Engineer: The target is an S26 family signal peptidase from Sphingomonas, possibly just one domain of it.

Target sequence: MAAFFATAGALTLLALSGRELWPTRLVYNASASVPIGWYAIGEPQDLQAGDVVMVRPPVAVARLLVERRYLGDGVPLLKQLAAGPGMTVCRHENRISVDGTPAAIARDADALGRPLPRWQGCRTLGGGDVFLLNSGAPGSFDGRYFGPSPARDILGKATPLWTW

Starting antibody Fv, with heavy (H:) and light (L:) chains each numbered sequentially: VH: QVQLVQSGAEVKKPGASVKVSCKVSGYIDTNPAVHWVRQAPGKGLEWMGGFYPGTIFRIYAQKFQGRVTMTEDTSTDTAYMELSSLRSEDTAVYYCATNRVLSGGTSYFGPWGRGTLVTVSS VL: QSALTQPPSASGSPGQSVTISCTGTSSDIGGHNWVSWYQQHPGKAPKLMIYEVSKRASGVPDRFSGSKSGNTASLTVSGLQAEDEADYYCSSRKPGSNSYVFGTGTKVTVL

Computed backbone of the complex, before any changes:
Amino acid sequence: MAAFFATAGALTLLALSGRELWPTRLVYNASASVPIGWYAIGEPQDLQAGDVVMVRPPVAVARLLVERRYLGDGVPLLKQLAAGPGMTVCRHENRISVDGTPAAIARDADALGRPLPRWQGCRTLGGGDVFLLNSGAPGSFDGRYFGPSPARDILGKATPLWTW
Amino acid sequence: QVQLVQSGAEVKKPGASVKVSCKVSGYIDTNPAVHWVRQAPGKGLEWMGGFYPGTIFRIYAQKFQGRVTMTEDTSTDTAYMELSSLRSEDTAVYYCATNRVLSGGTSYFGPWGRGTLVTVSS
Amino acid sequence: QSALTQPPSASGSPGQSVTISCTGTSSDIGGHNWVSWYQQHPGKAPKLMIYEVSKRASGVPDRFSGSKSGNTASLTVSGLQAEDEADYYCSSRKPGSNSYVFGTGTKVTVL
Repeated sequence: MAAFFATAGALTLLALSGRELWPTRLVYNASASVPIGWYAIGEPQDLQAGDVVMVRPPVAVARLLVERRYLGDGVPLLKQLAAGPGMTVCRHENRISVDGTPAAIARDADALGRPLPRWQGCRTLGGGDVFLLNSGAPGSFDGRYFGPSPARDILGKATPLWTW
Repeated sequence: QVQLVQSGAEVKKPGASVKVSCKVSGYIDTNPAVHWVRQAPGKGLEWMGGFYPGTIFRIYAQKFQGRVTMTEDTSTDTAYMELSSLRSEDTAVYYCATNRVLSGGTSYFGPWGRGTLVTVSS
Repeated sequence: QSALTQPPSASGSPGQSVTISCTGTSSDIGGHNWVSWYQQHPGKAPKLMIYEVSKRASGVPDRFSGSKSGNTASLTVSGLQAEDEADYYCSSRKPGSNSYVFGTGTKVTVL
């Protein structure tokens, strides 16, 4: 559970002065949700399952994130793209699967005993949907709790430069 | 009824690139996914990759990763497949096809374009 | 680069039945019902015949049927006719991605 709330890892956007919308930014990820280290943030194009993306918090849970102080308001997240269009994601009880393969386990409550969001059933993702799941991070607050997200919430593709 | 119209045959030398086009028409709502499948003379079908029009998602078969790029022009509903560093074994008919994924994950290809013959010879 | 395995050829006389196998693994055939079958005449694009293992595409005669057992899908053409002489390919979607695989192909000859 301690790793669940260690997501306050600082995402620092370095905006280059004098550029319209820059193709690349440099950010440091201190969170264990994805490998810790430096990432280059490029245009969100040519995305595939497994890519790391910088995302805006989903609107459906944005207020929950702030109210419970999981994350600062409007702070971008680095999450793994676990599924995209054409793939099916399911939650049955607390078990999460992607295309029938077990992918993660959800918890009922956070470290303070407060209920975590739930969804149930299966969804086959359409062209505007993504599923964000850091399957290697049991404490990640991700799609296991809020389900699929709009693809428009992806702000950039994060390419690891130096991680450990 | 969806139709896919492909660009004409091309002859290329080894080391060059080719860009095949596929104009998709006849749909009235969200464009279906567009995939590319090739077939060398006398050989079977080989999936190369695909994408959802108007989205940032692409997927490439591992064999072609690094050599293939799939793009689109949404103003003309035209998909493109570009294959670089051509070799003689890339001689094939290149098909575009729509791909549908139904609820539950069932998927299939079709309709198909008529194919574009790309010949790679020195 | 893993293709699904099909016999290279199959043959039958008019009116007989021909069955084409398509063998893969639990991850591409055994665990899911995402198998489809395509017919291709010489010089033509493939045509969808069967999807979801056993469902016929629109306009496909009921003499074409599909099934699956374990890691093997099968296409059966009963009441074989001259126009059924073609190449037949199976295909499946791989779970965990939107990647696809085709079978090696089977040439059906009507004797």

Analyst: All structures and binding outcomes here are computed, not measured.

Engineer: L:R93, in CDR-L3, forms a salt bridge with target D99 and hydrogen-bonds to the target's G86 backbone. Would L:R93Y leave binding unaffected?

Analyst: No, predicted binding drops, and the candidate has no reliable pose. Tyrosine lacks the positive charge, so losing the salt bridge is a likely cause.

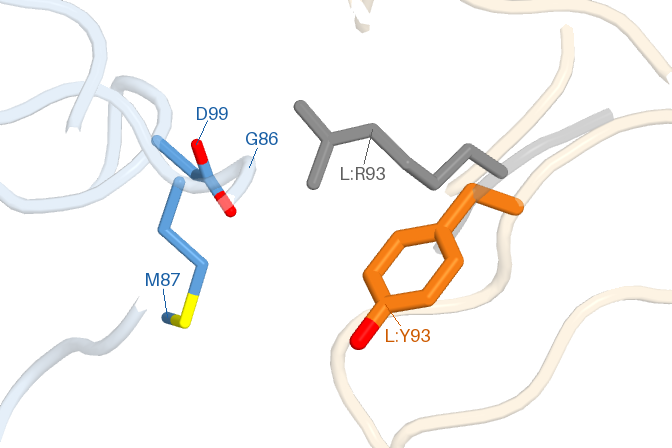
L:R93Y laid onto the earlier pose near target G86, M87 and D99, with the old side chain gray, the new one orange and target residues blue. The close-ups each come from a single predicted structure, whose polar contacts are dashed; the discussion ignores those that don't recur across predictions.

Engineer: Would binding be better or worse with L:R93L replacing that same arginine?

Analyst: Worse, the model suggests, again without a trustworthy pose. Leucine's hydrocarbon side chain can supply neither the charge nor the hydrogen bond.

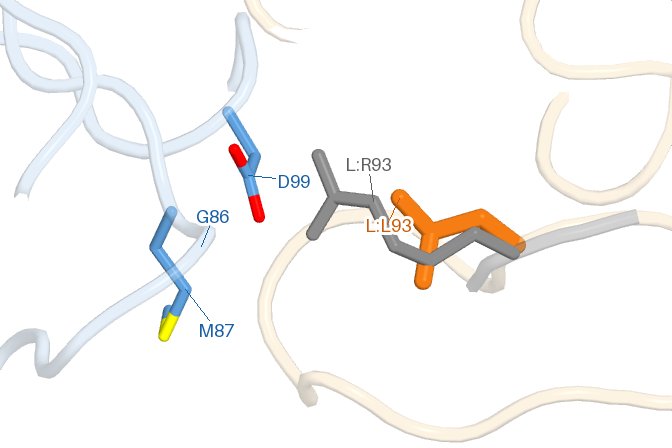
L:R93L laid onto the earlier pose near target G86, M87 and D99.

Engineer: L:W34, in CDR-L1, rests against target D99. How does L:W34E compare with the starting design?

Analyst: It probably underperforms, and its placement is uncertain. Trading a broad ring for a negative charge beside an aspartate could both cost packing and add repulsion.

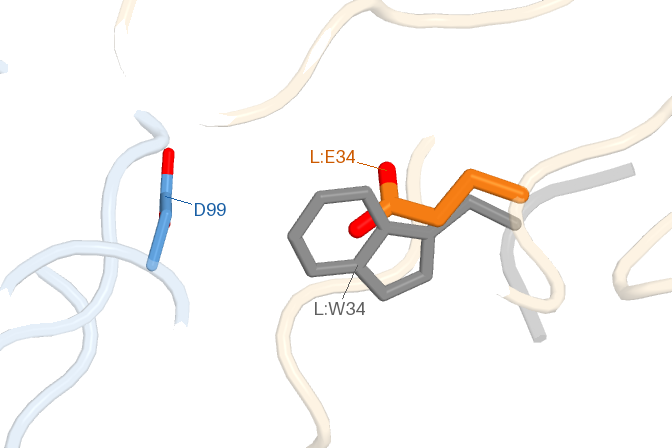
L:W34E beside target D99.

Engineer: L:N98, in CDR-L3, hydrogen-bonds to the target's P85 backbone and lies against its M87. Is L:N98E harmful or helpful?

Analyst: Neither, by prediction. Glutamate contacts target G84, P85 and M87, but its hydrogen bond goes to the A49 backbone instead of P85. The exchange may roughly balance, and the starting sequence remains the working design.

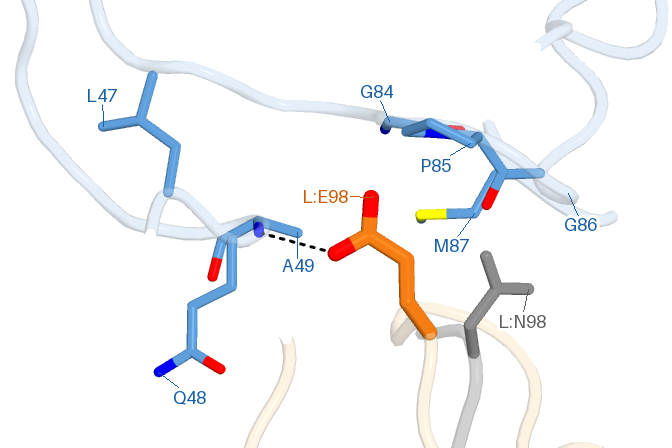
L:N98E among target A49, G84, P85 and M87.

Engineer: H:I59, in CDR-H2, only grazes target Q48. Would binding be unchanged by H:I59R?

Analyst: No, it is expected to fall, and the model cannot settle on a pose. So faint a contact explains little, though a long, charged side chain may fit poorly here.

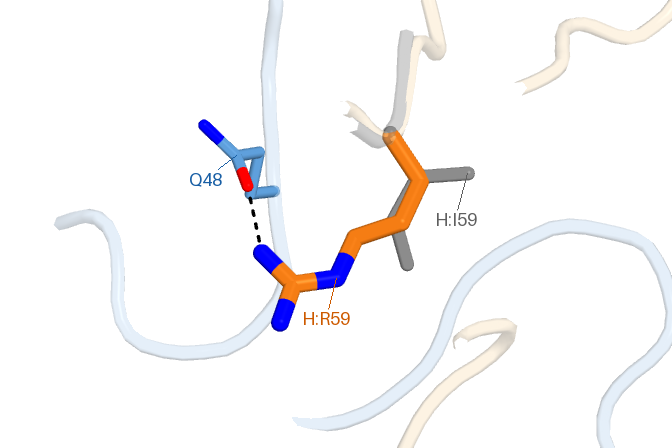
H:I59R beside target Q48.

Engineer: H:I56, also in CDR-H2, packs against target P44 and L47 and makes backbone-to-backbone hydrogen bonds with D46 and L47. Would the antibody bind better or worse after H:I56L?

Analyst: Better, in the prediction, so this becomes the working design. Leucine keeps the backbone bonds and the P44 contact, though its L47 packing recedes. Neighboring H:F57 gains target G84 and loses A151. Moving the side-chain branch away from the backbone may let the loop seat more comfortably.

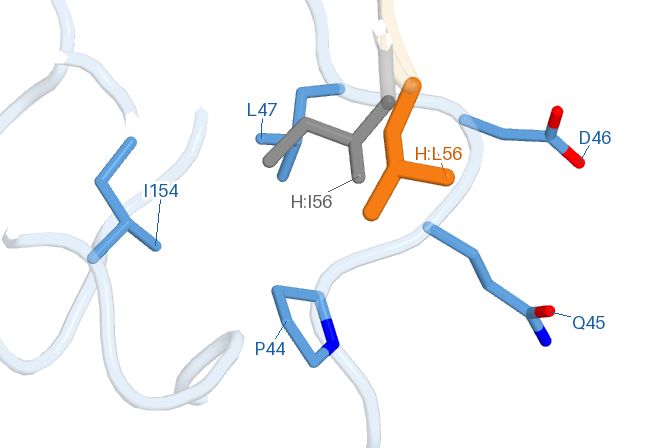
H:I56L beside target P44, D46 and L47.

Engineer: H:S103, in CDR-H3, just brushes target T124. How does H:S103D measure up?

Analyst: It probably matches the working design and is not kept. Aspartate makes the same marginal contact, so its charge seems to have little to act on.

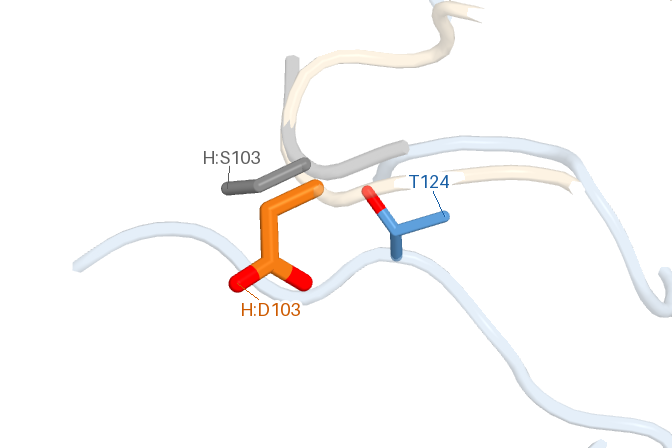
H:S103D beside target T124.

Engineer: In the working design, L:N98 hydrogen-bonds to the target's P85 backbone. Does L:N98Q hurt or help?

Analyst: It helps greatly, the model predicts, and is carried forward. Glutamine hydrogen-bonds to the backbones of both target A49 and P85 and nestles against G84 and M87, while H:F57 picks up Q48. It has glutamate's reach and, like asparagine, an amide that can donate hydrogen bonds. That combination may explain why it improves on both.

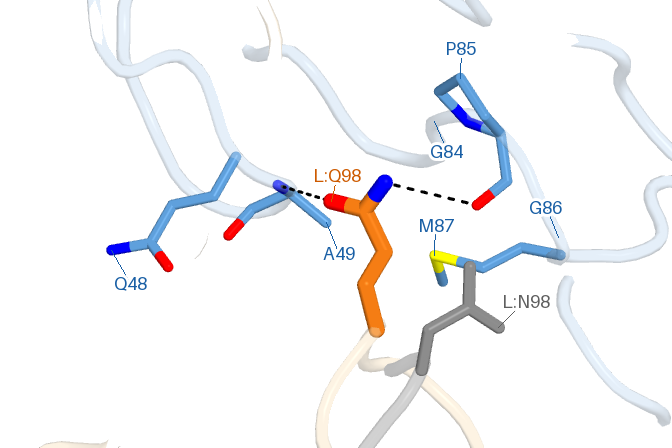
L:N98Q among target A49, G84, P85 and M87.

Engineer: H:I59 now lightly touches target L47 and Q48. Would H:I59V leave binding as it is?

Analyst: Yes, predicted binding is essentially unaffected, and isoleucine stays. Valine still grazes Q48, although H:Y52 loses a hydrogen bond to the target's P85 backbone. A slightly smaller hydrophobic residue seems tolerable where arginine is not.

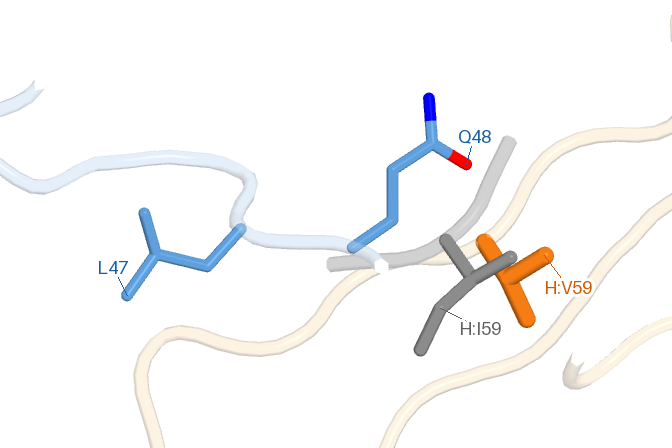
H:I59V beside target L47 and Q48.

Engineer: H:F57, in CDR-H2, sits among target L47, Q48, L81, G84, P85 and V130. Better or worse after H:F57S?

Analyst: Far worse, by prediction. Serine keeps only L47. H:T55 shifts from target G127 to P85, G128 and A151, H:L56 loses P44, and H:Y52 loses its hydrogen bond to P85. The ring probably fills this largely hydrophobic patch and holds the surrounding loop in position.

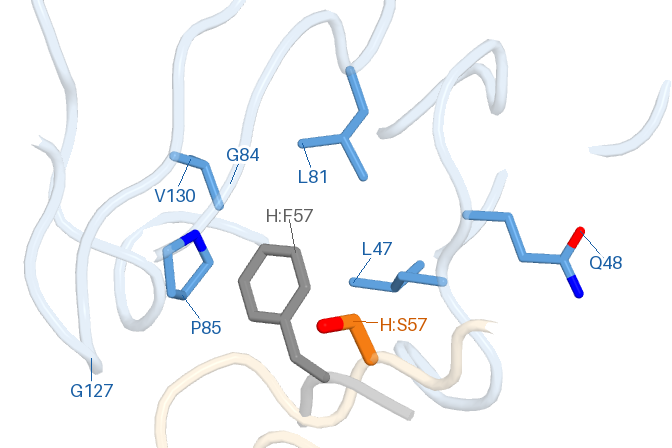
H:F57S among target L47, Q48, L81, G84, P85 and V130.

Engineer: H:G105, in CDR-H3, skims target G86, T88 and T124. How does H:G105A compare?

Analyst: It probably performs about the same and is not adopted. Alanine makes no lasting target contact, and H:V101 loses target G86. However, H:T106 now touches G86 and hydrogen-bonds to its backbone, and L:H32 bonds to the target's D99 backbone. These gains may offset the losses.

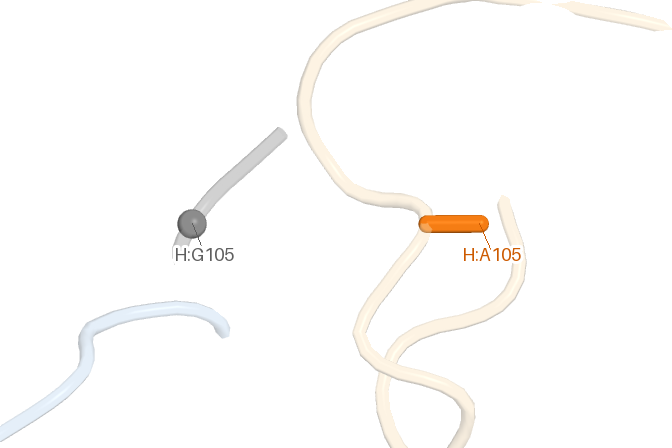
H:G105A with the old binder laid onto the new pose, and no target residue close enough to draw.

Engineer: L:P95, in CDR-L3, makes only glancing contact with target D99. Is L:P95A harmful or helpful?

Analyst: Helpful, according to the model, and it joins the working design. Alanine's own contact is just as faint, but L:H32 now leans on D99. Removing proline's backbone constraint may let the light-chain loops settle around that residue, though the contacts don't establish this.

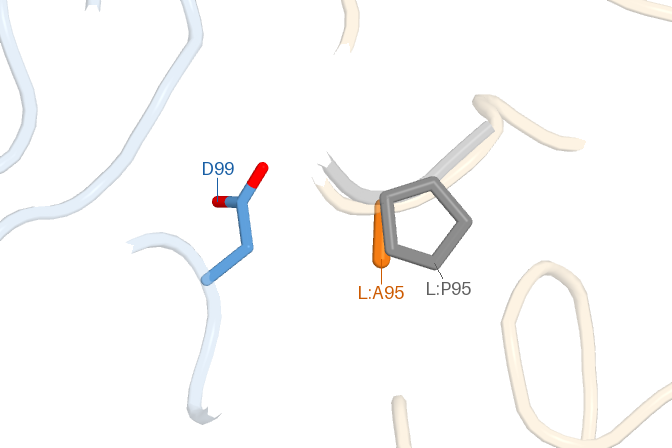
L:P95A beside target D99.

Engineer: In this working design, the H:G105 backbone hydrogen-bonds to target T124. Would binding be unaffected by H:G105N?

Analyst: Yes, essentially, in the prediction, and glycine stays. Asparagine has no persistent target contact, and H:V101 again loses target G86. The contacts don't show what compensates, so perhaps these interactions contribute little.

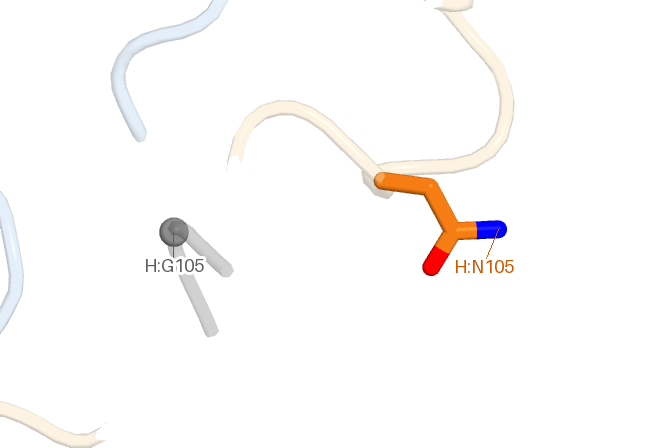
H:G105N with the old binder laid onto the new pose, and no target residue close enough to draw.

Engineer: L:R93 now lies against target M87, besides its links to G86 and D99. Would L:R93F bind better or worse?

Analyst: Far worse, the model predicts, with no dependable pose. A phenyl ring could in principle suit methionine, but it cannot replace the salt bridge or hydrogen bond.

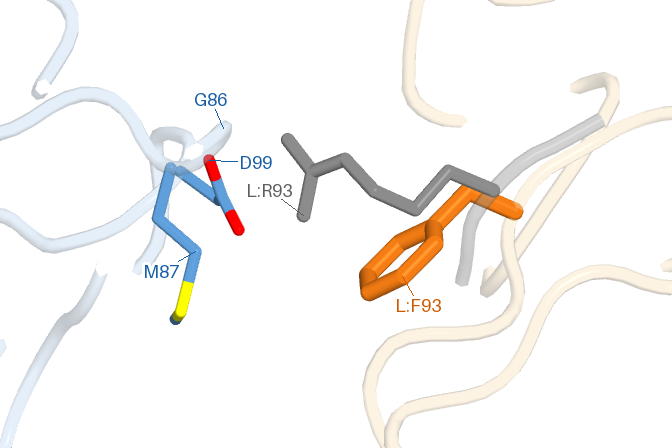
L:R93F laid onto the earlier pose near target G86, M87 and D99.

Engineer: H:L102, in CDR-H3, has only a faint contact with target T124. How does H:L102I fare?

Analyst: It probably matches the working design, which stays unchanged. Isoleucine is equally peripheral, so the position of the branch seems to matter little here.

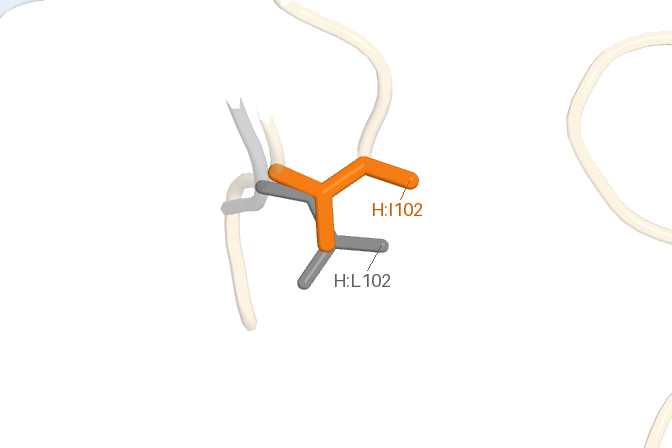
H:L102I, with no target residue close enough to draw.

Engineer: Is L:R93N, replacing the arginine that contacts target G86, M87 and D99, helpful or harmful?

Analyst: Very harmful, by prediction, and the pose is again unresolved. Asparagine can donate hydrogen bonds but is short and neutral. Together with tyrosine, leucine and phenylalanine, it suggests that this site needs arginine's charge and reach.

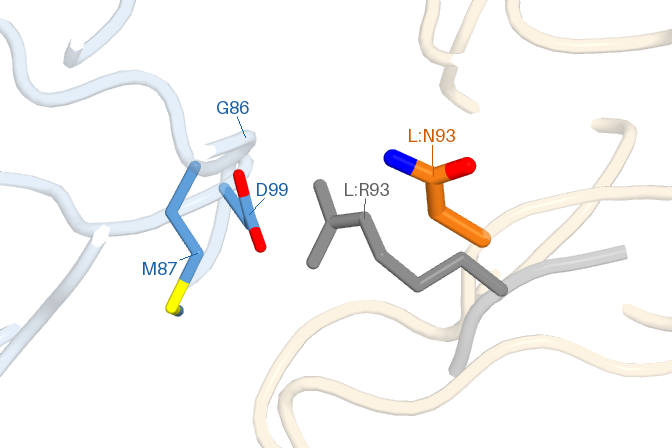
L:R93N laid onto the earlier pose near target G86, M87 and D99.

Engineer: Which design is best overall?

Analyst: The one carrying H:I56L, L:N98Q and L:P95A. It is predicted to bind far better than the start, with moderate confidence in the modelled interface.

Final sequence: VH: QVQLVQSGAEVKKPGASVKVSCKVSGYIDTNPAVHWVRQAPGKGLEWMGGFYPGTLFRIYAQKFQGRVTMTEDTSTDTAYMELSSLRSEDTAVYYCATNRVLSGGTSYFGPWGRGTLVTVSS VL: QSALTQPPSASGSPGQSVTISCTGTSSDIGGHNWVSWYQQHPGKAPKLMIYEVSKRASGVPDRFSGSKSGNTASLTVSGLQAEDEADYYCSSRKAGSQSYVFGTGTKVTVL

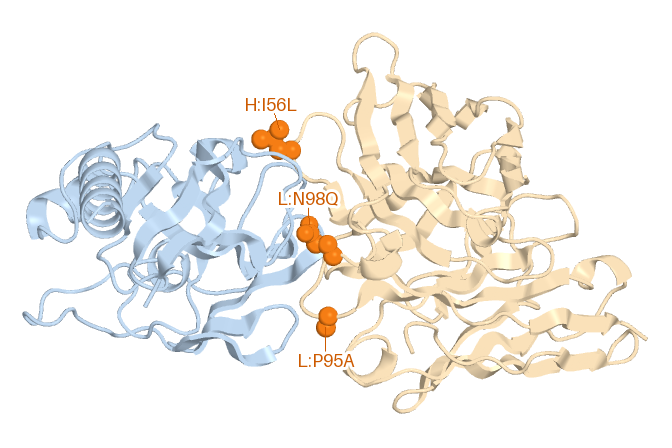
The final complex, with the target pale blue, the binder pale orange and side chains that differ from the start as orange spheres.

Engineer: What does this target want from a binder?

Analyst: The predictions favor a large hydrophobic ring at H:57, filling the patch around target L47, L81, P85 and V130. Beside it, they prefer leucine to isoleucine at H:56, with the backbones of H:L56 and H:R58 pairing against the target's D46 and L47 stretch.

On the light chain, they favor arginine at L:93, linking target D99 with the G86 backbone, and tryptophan at L:34 against D99. Glutamine at L:98 offers an amide long enough to span the target's A49 and P85 backbones, and alanine is preferred to proline at L:95.

The predictions argue against uncharged replacements at L:93, glutamate at L:34, a small polar residue at H:57 and arginine at H:59. The mutations tried at H:102, H:103 and H:105 change little, so the modelled binding seems to rest mainly on CDR-H2 packing and the light chain's contacts with target D99 and the loop around P85.